# Designing a nanobody against a bacterial HNH domain protein

The target is a bacterial HNH domain-containing protein, possibly just one domain of it. The starting binder, a 121-residue nanobody, covers the target's N-terminal loop and nearby strands, with CDR2 lying along a loop that leads into one of them.

Target sequence: MPCQLCQRPVDDLTEHHLVPRQHTRRRQLPTSETVLLCRPCHKQIHTLFDNHTLARDLNTLEQLQAEPKLQTFVAWVRKQQPHKRVRSYR

Starting nanobody: QVQLQESGGGLVQPGGSLRLSCAASGRTLSGPYLSWFRQAPGKEREFVAVAGKFGRSLFYADSVQGRFTVSRDDAKNTVYLQMNSLKPEDTAVYYCAIITVRDDGRLEMYWGQGTQVTVSA

Computed backbone of the complex, before any changes:
């Protein structure tokens, strides 16, 4: 199963809530749909964007895929081996 | 003990269309990710498409993007794959799969029996 952001075939995927759970809990809303991301992509999303921005502007897979800072990261991470640790940066 | 039954495969000419269905019994399909994979002779099984838990996030392999559409109908306990503009390289056995994520982060896959799709002149 590939990562839904970078498309690398990895064994170890994590669930990302498209609307952060902190945001939905605070407003007594149901949990949002999730997508499957590798750990580097999941960490990078939360490194670049706070929960308010994610809930407001980046709450669909399409919005994440179109986000320019994430596109830059994905282009870089696709050149790495699937299990290589990569660091997050701003 | 989920049972998955694919249907809709067959022989089609290049440029044609097919719609695959996968019906589940033994559990509801609401909650897990619902996906399609395929396996050509002598090749490894490869990812085709996945629909998110609520059907709002759809994701496709690059090789089928824009030609295939995955959808789910939770009321009918069924996942579909609409395949348009078929090419000979789409020839494979197509499998539907349920994907759940365990607490330890590992994916569990539950596979159907497969349905043959053959694209040839």
């Amino acid at each position: 199963m590939p990562c839904q952001l970078c498309q690398r075939p990895v064994d170890d995927l994590t669930e990302h809530h498209l609307v952060p759970r902190q945001h939905t809990r605070r407003r007594q809303l149901p949990t949002s749909e999730t997508v499957l991301l590798c750990r580097p992509c999941h960490k990078q999303i939360h490194t670049l964007f706070d929960n308010h921005t994610l809930a407001r502007d980046l709450n669909t897979l399409e919005q994440l895929q179109a986000e320019p800072k994430l596109q830059t990261f994905v282009a870089w991470v696709r050149k790495q081996q699937p299990h290589k640790r990569v660091r997050s940066y701003r | 003990q989920v049972q998955l039954q694919e249907s809709g495969g067959g022989l089609v000419q290049p440029g044609g269309s097919l719609r695959l269905s996968c019906a589940a019994s033994g559990r509801t399909l609401s909650g897990p990710y619902l996906s399609w994979f395929r396996q050509a002779p002598g090749k490894e099984r490869e990812f085709v498409a996945v629909a998110g838990k609520f059907g709002r996030s759809l994701f496709y392999a690059d090789s089928v993007q824009g030609r295939f559409t995955v959808s789910r109908d939770d009321a009918k306990n069924t996942v579909y794959l609409q395949m348009n503009s078929l090419k000979p390289e789409d020839t494979a056995v197509y499998y539907c799969a349920i994907i759940t994520v365990r607490d330890d982060g590992r994916l569990e896959m539950y596979w159907g029996q497969g349905t043959q799709v053959t694209v040839s002149a």

Numbering runs sequentially along each chain, without an antibody numbering scheme, and all mutations are in the nanobody. Every structure and every effect on binding described here comes from computation, not from experiment.

## CDR2 and the nearby CDR3 loop

What does F59→I do? In CDR2, F59 rests against target Q4, Q7 and L61. The mutation is predicted to weaken binding sharply, and the variant cannot be placed reliably on the target. A shorter, branched side chain probably cannot cover the same surface as the flat ring.

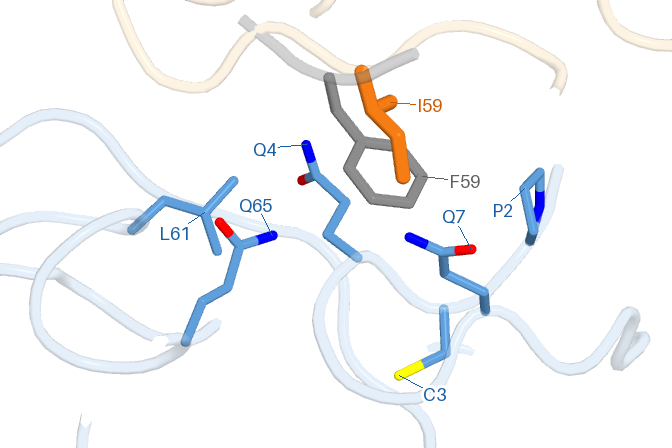
F59→I is shown near target Q4, Q7 and L61, with the old side chain gray, the new one orange and target residues blue. The close-ups each come from a single predicted structure, whose polar contacts are dashed; some don't hold up in repeat predictions, and the text doesn't count them.

How does S57→T + D104→G fare? S57 in CDR2 touches and hydrogen-bonds to target E33, while D104 in CDR3 has no lasting contact. Predicted affinity rises, and this variant becomes the running best. T57 keeps the E33 bonds and, with its extra methyl group, also reaches target L61. G104 gains a backbone hydrogen bond with target R39, although nanobody D62 loses its bond to target Q7. Either mutation could account for the gain.

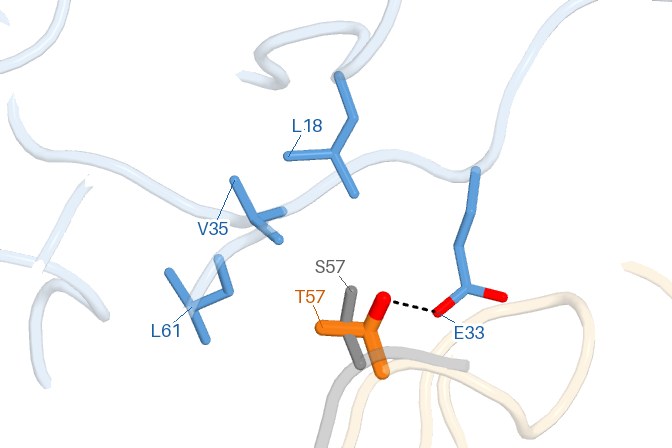
S57→T is shown with target L18, E33, V35 and L61.

What happens with G52→Q? This CDR2 glycine only grazes target E33. Predicted affinity falls steeply. Q52 contacts E33 and hydrogen-bonds to the backbone of target T34, but nanobody K53 loses its salt bridge to target E15, and nanobody F54 loses its contact with target S32 and its backbone bond with E33. The added bulk seems to displace its neighbors.

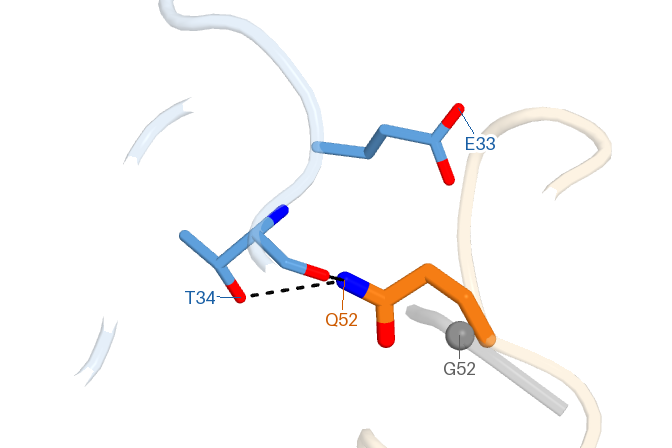
G52→Q is shown beside target E33 and T34.

And G52→N, a shorter amide in place of the same lightly touching glycine? It is predicted to weaken binding, though less than glutamine. N52 hydrogen-bonds to target Q4 and the T34 backbone. Nanobody F54 again loses those two contacts, and nanobody Y33 stops resting against T34. In this setting, the new bonds apparently do not repay the disturbance.

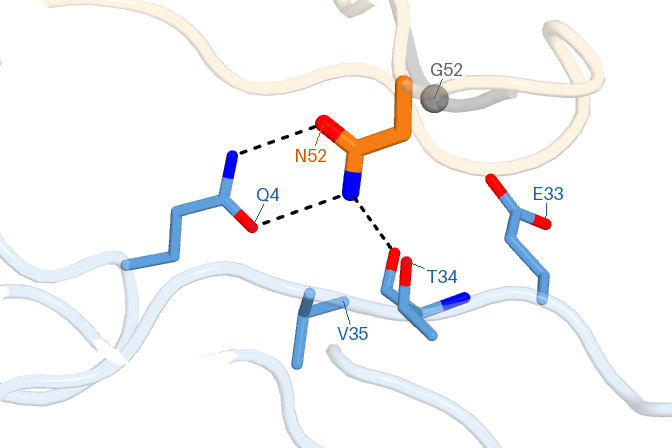
G52→N is shown with target Q4, E33, T34 and V35.

## CDR1 and its neighbors at the target strands

What follows from Y33→R + G55→P? Y33 in CDR1 hydrogen-bonds to target E15 and T34 and lies against T34 and L36; G55 in CDR2 brushes target E33. The pair is predicted to weaken binding greatly. R33 forms a salt bridge with E15, but nanobody K53 loses its own, and P55 makes no lasting contact. Nanobody F54 and R56 also lose contacts. Arginine may merely displace the lysine, while proline may distort the CDR2 turn.

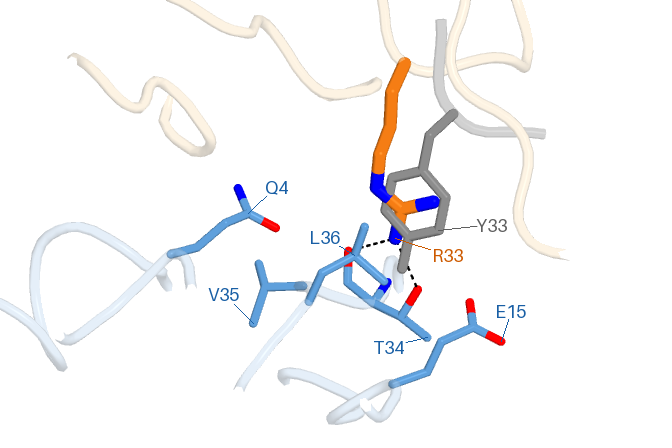
Y33→R is shown with target E15, T34 and L36.

What about Y33→F + G105→L? This removes the tyrosine hydroxyl that bonds to target E15 and T34, and replaces a CDR3 glycine that skims target D12, L13 and R39. Predicted affinity drops. F33 lies against target T34, V35 and L36 without hydrogen bonds, and L105 makes only glancing contacts. Nanobody K53 loses its salt bridge, and F54 loses contacts too. The hydroxyl may help organize this polar patch, though its effect is not isolated.

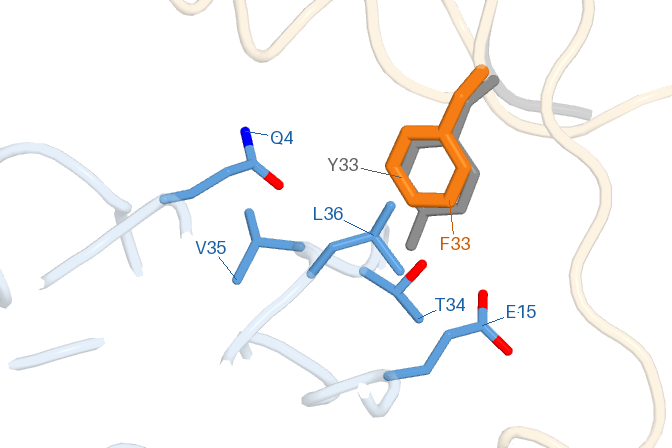
Y33→F is shown with target E15, T34, V35 and L36.

How does Y33→R + G55→E + G104→R + L107→F compare? Besides the Y33 bonds and G55's light touch on target E33, this involves G104's backbone bond to target R39 and L107's contacts with target M1, L13 and L36. Predicted affinity falls sharply, and no dependable bound structure emerges. Placing glutamate near E33 and arginine near R39 could cause repulsion, but the four mutations cannot be judged separately.

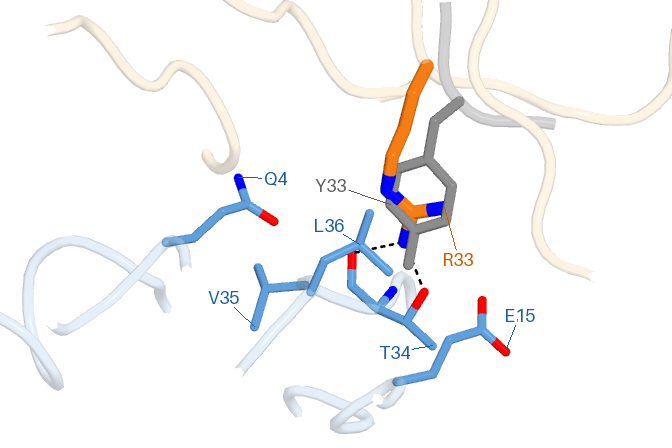
Y33→R is shown near target Q4, E15, T34, V35 and L36.

## Around target E33 and E15

What does R56→N + T57→D change? Both original residues make backbone hydrogen bonds with target E33, and T57 adds a side-chain bond to it and a contact with target L61. A large loss of affinity is predicted. N56 hardly reaches E33. D57 keeps the backbone bond and gains one to the L61 backbone, but sets its negative charge beside E33. Repulsion, compounded by removing a positive arginine, is a likely cause.

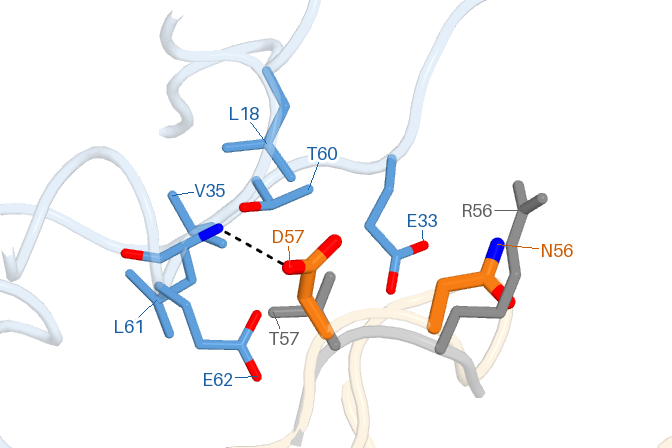
R56→N and T57→D are shown with target E33, V35 and L61.

What is the effect of K53→S + R56→S? K53 forms the salt bridge with target E15, and R56 bonds to target E33 through the backbone. The variant is predicted to weaken binding. Both serines hydrogen-bond to E33, but the salt bridge is gone, as are nanobody Y33's bond to E15 and some contacts of nanobody T57 and F59. Small neutral residues probably compensate poorly for the lost charge pairing.

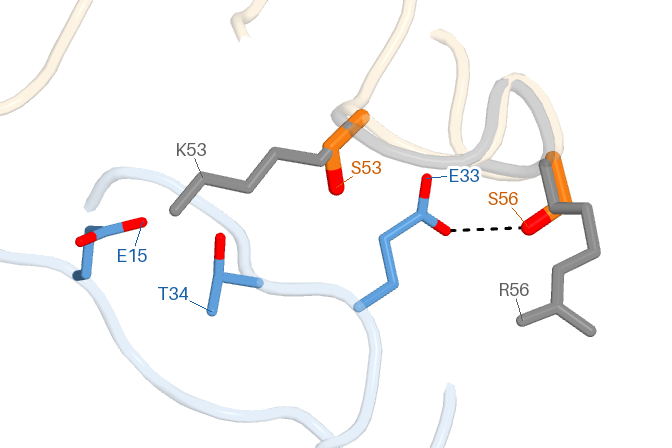
K53→S and R56→S are shown with target E15, E33 and T34.

Where does Y33→R + G55→D + T57→S + I99→L lead? Y33 bonds to target E15 and T34, G55 grazes target E33, T57 touches E33 and target L61, and I99 in CDR3 meets target M1. Predicted affinity falls a long way. R33 again pairs with E15 as nanobody K53 lets go. D55 has no stable contact, S57 leaves L61, and L99 still meets M1. Several new contacts appear elsewhere, but they seem not to offset the disruption around E15 and E33.

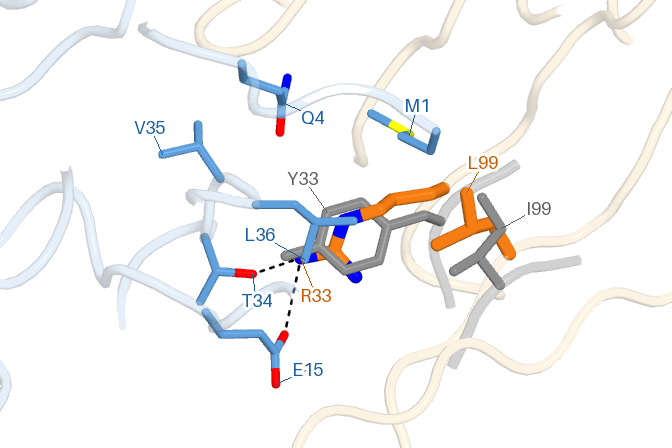
Y33→R and I99→L are shown with target M1, E15, T34 and L36.

What does F54→L do on its own? F54 leans on target S32 and E33 and makes a backbone hydrogen bond with E33. The mutation is predicted to strengthen binding and is carried forward into the running best. L54 keeps both E33 interactions but no longer touches S32. The contacts do not explain the gain; perhaps the smaller side chain settles more easily against this loop.

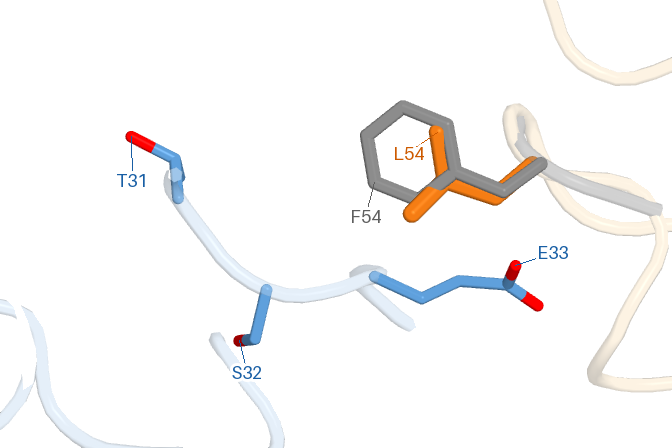
F54→L is shown beside target T31, S32 and E33.

## Across the three CDRs

How does Y33→G + L54→I + G55→N + G105→N fare? In the running best, Y33 bonds to target E15 and T34, L54 and G55 make backbone bonds with target E33, and G105 makes one with target L13. Predicted affinity drops steeply, with no trustworthy binding geometry. Removing the tyrosine side chain and replacing two flexible glycines could each contribute, as could the branching of isoleucine.

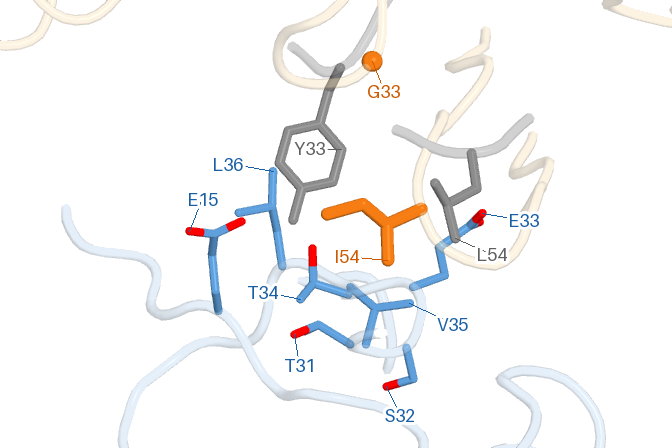
Y33→G and L54→I are shown near target E15, E33, T34 and L36, with the variant overlaid on the earlier design's pose.

What comes of P32→S + G52→N + R56→L + M109→Y? P32 in CDR1 and M109 in CDR3 have no lasting contacts, G52 grazes target E33, and R56 makes a backbone bond with it. Predicted affinity rises, making this the running best. N52 hydrogen-bonds to target Q4 and the T34 backbone. L56 keeps the backbone bond and also lies against E33, Y109 bonds to the backbone of target M1, and S32 remains out of contact. Nanobody T57 loses its side-chain bond to E33, and nanobody F59 leaves target L61.

No single mutation can take the credit. G52→N alone was predicted to weaken binding earlier, so either the altered loop, now with leucines at 54 and 56, accommodates it better or the other mutations outweigh its cost.

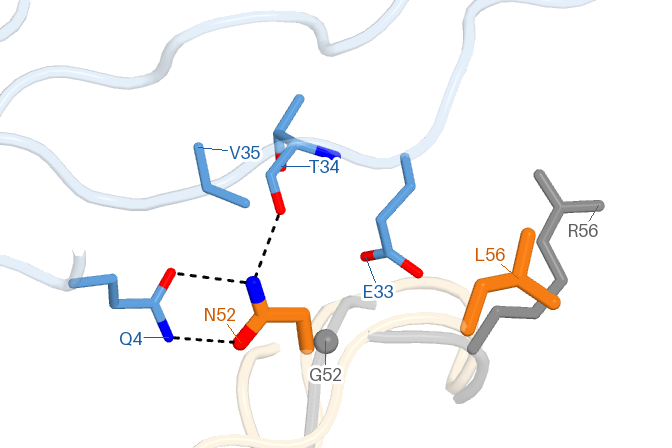
G52→N and R56→L are shown with target Q4, E33, T34 and V35.

## Facing the target's N-terminal loop

What happens with F59→K? The ring now rests against target Q4 and Q7. Lysine is predicted to weaken binding severely, leaving no reliable model of the complex. Together with the isoleucine result, this suggests that the site favors a broad aromatic face over either a branched or a long, charged chain.

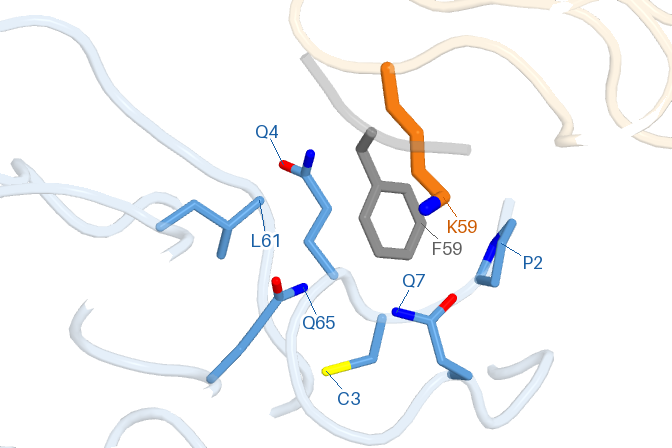
F59→K is shown near target P2, Q4, Q7 and L61.

What about N52→Y? N52 hydrogen-bonds to target Q4 and the T34 backbone. Predicted affinity falls sharply. Y52 keeps a bond to Q4 and presses against target Q4, E33, T34 and V35, but the T34 backbone bond disappears and nanobody L56 no longer lies against E33. As with glutamine, the side chain is probably too large, despite its extra contacts.

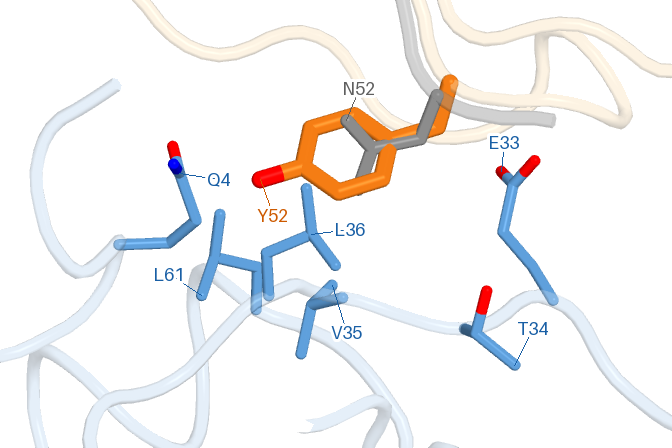
N52→Y is shown with target Q4, E33, T34 and V35.

What does I99→V change? I99 sits against target M1. Predicted affinity is essentially unchanged, and the running best keeps isoleucine. V99 still touches M1, although nanobody L107 loses contact with target L36. The position appears to tolerate a slightly smaller hydrophobic residue.

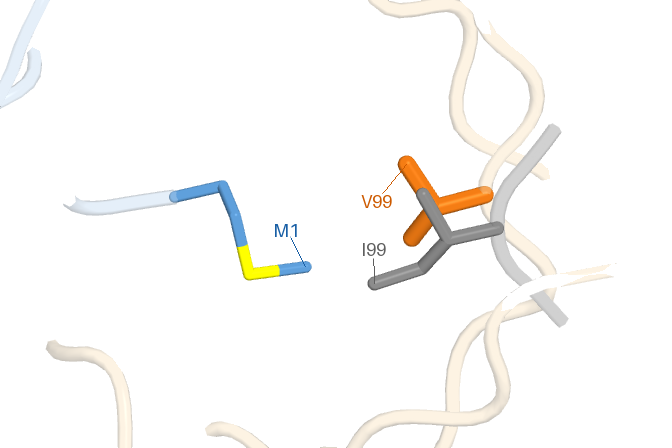
I99→V is shown beside target M1.

## The resulting interface

The best design overall carries P32→S + G52→N + F54→L + R56→L + S57→T + D104→G + M109→Y. Its interface is modelled with confidence, and it is predicted to bind far more strongly than the starting nanobody.

Final nanobody: QVQLQESGGGLVQPGGSLRLSCAASGRTLSGSYLSWFRQAPGKEREFVAVANKLGLTLFYADSVQGRFTVSRDDAKNTVYLQMNSLKPEDTAVYYCAIITVRDGGRLEYYWGQGTQVTVSA

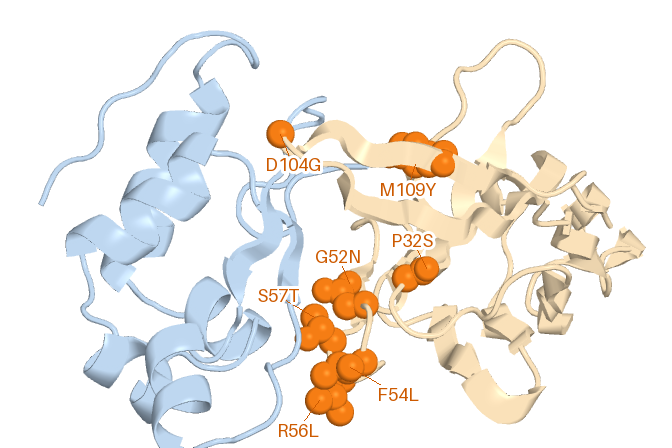
The whole final complex is shown with the target pale blue, the nanobody pale orange and side chains that differ from the start as orange spheres.

## What this target wants

The predictions favor a CDR2 whose residues 53 to 57 make backbone hydrogen bonds with target E33, with leucine at 54 and 56, glycine at 55 and threonine at 57. Position 52 should stay small: glycine or, in the final combination, asparagine. At target E15, they favor nanobody K53 for the salt bridge and Y33 for a hydroxyl that also bonds to target T34.

Nanobody F59 supplies the favored aromatic face against target Q4 and Q7. Target M1 suits a hydrophobic surround, provided by nanobody F37, F47, V50 and isoleucine or valine at 99, while nanobody Y109 bonds to its backbone. Nanobody L107 covers target L13 and L36.

The predictions argue against bulk at 52, loss of the ring at 59, acidic residues near target E33 and removal of the K53 charge. They also disfavor replacing Y33 or G55, though these were changed only in combinations. Extra contacts are not enough when they come at the expense of those around target E15 and E33.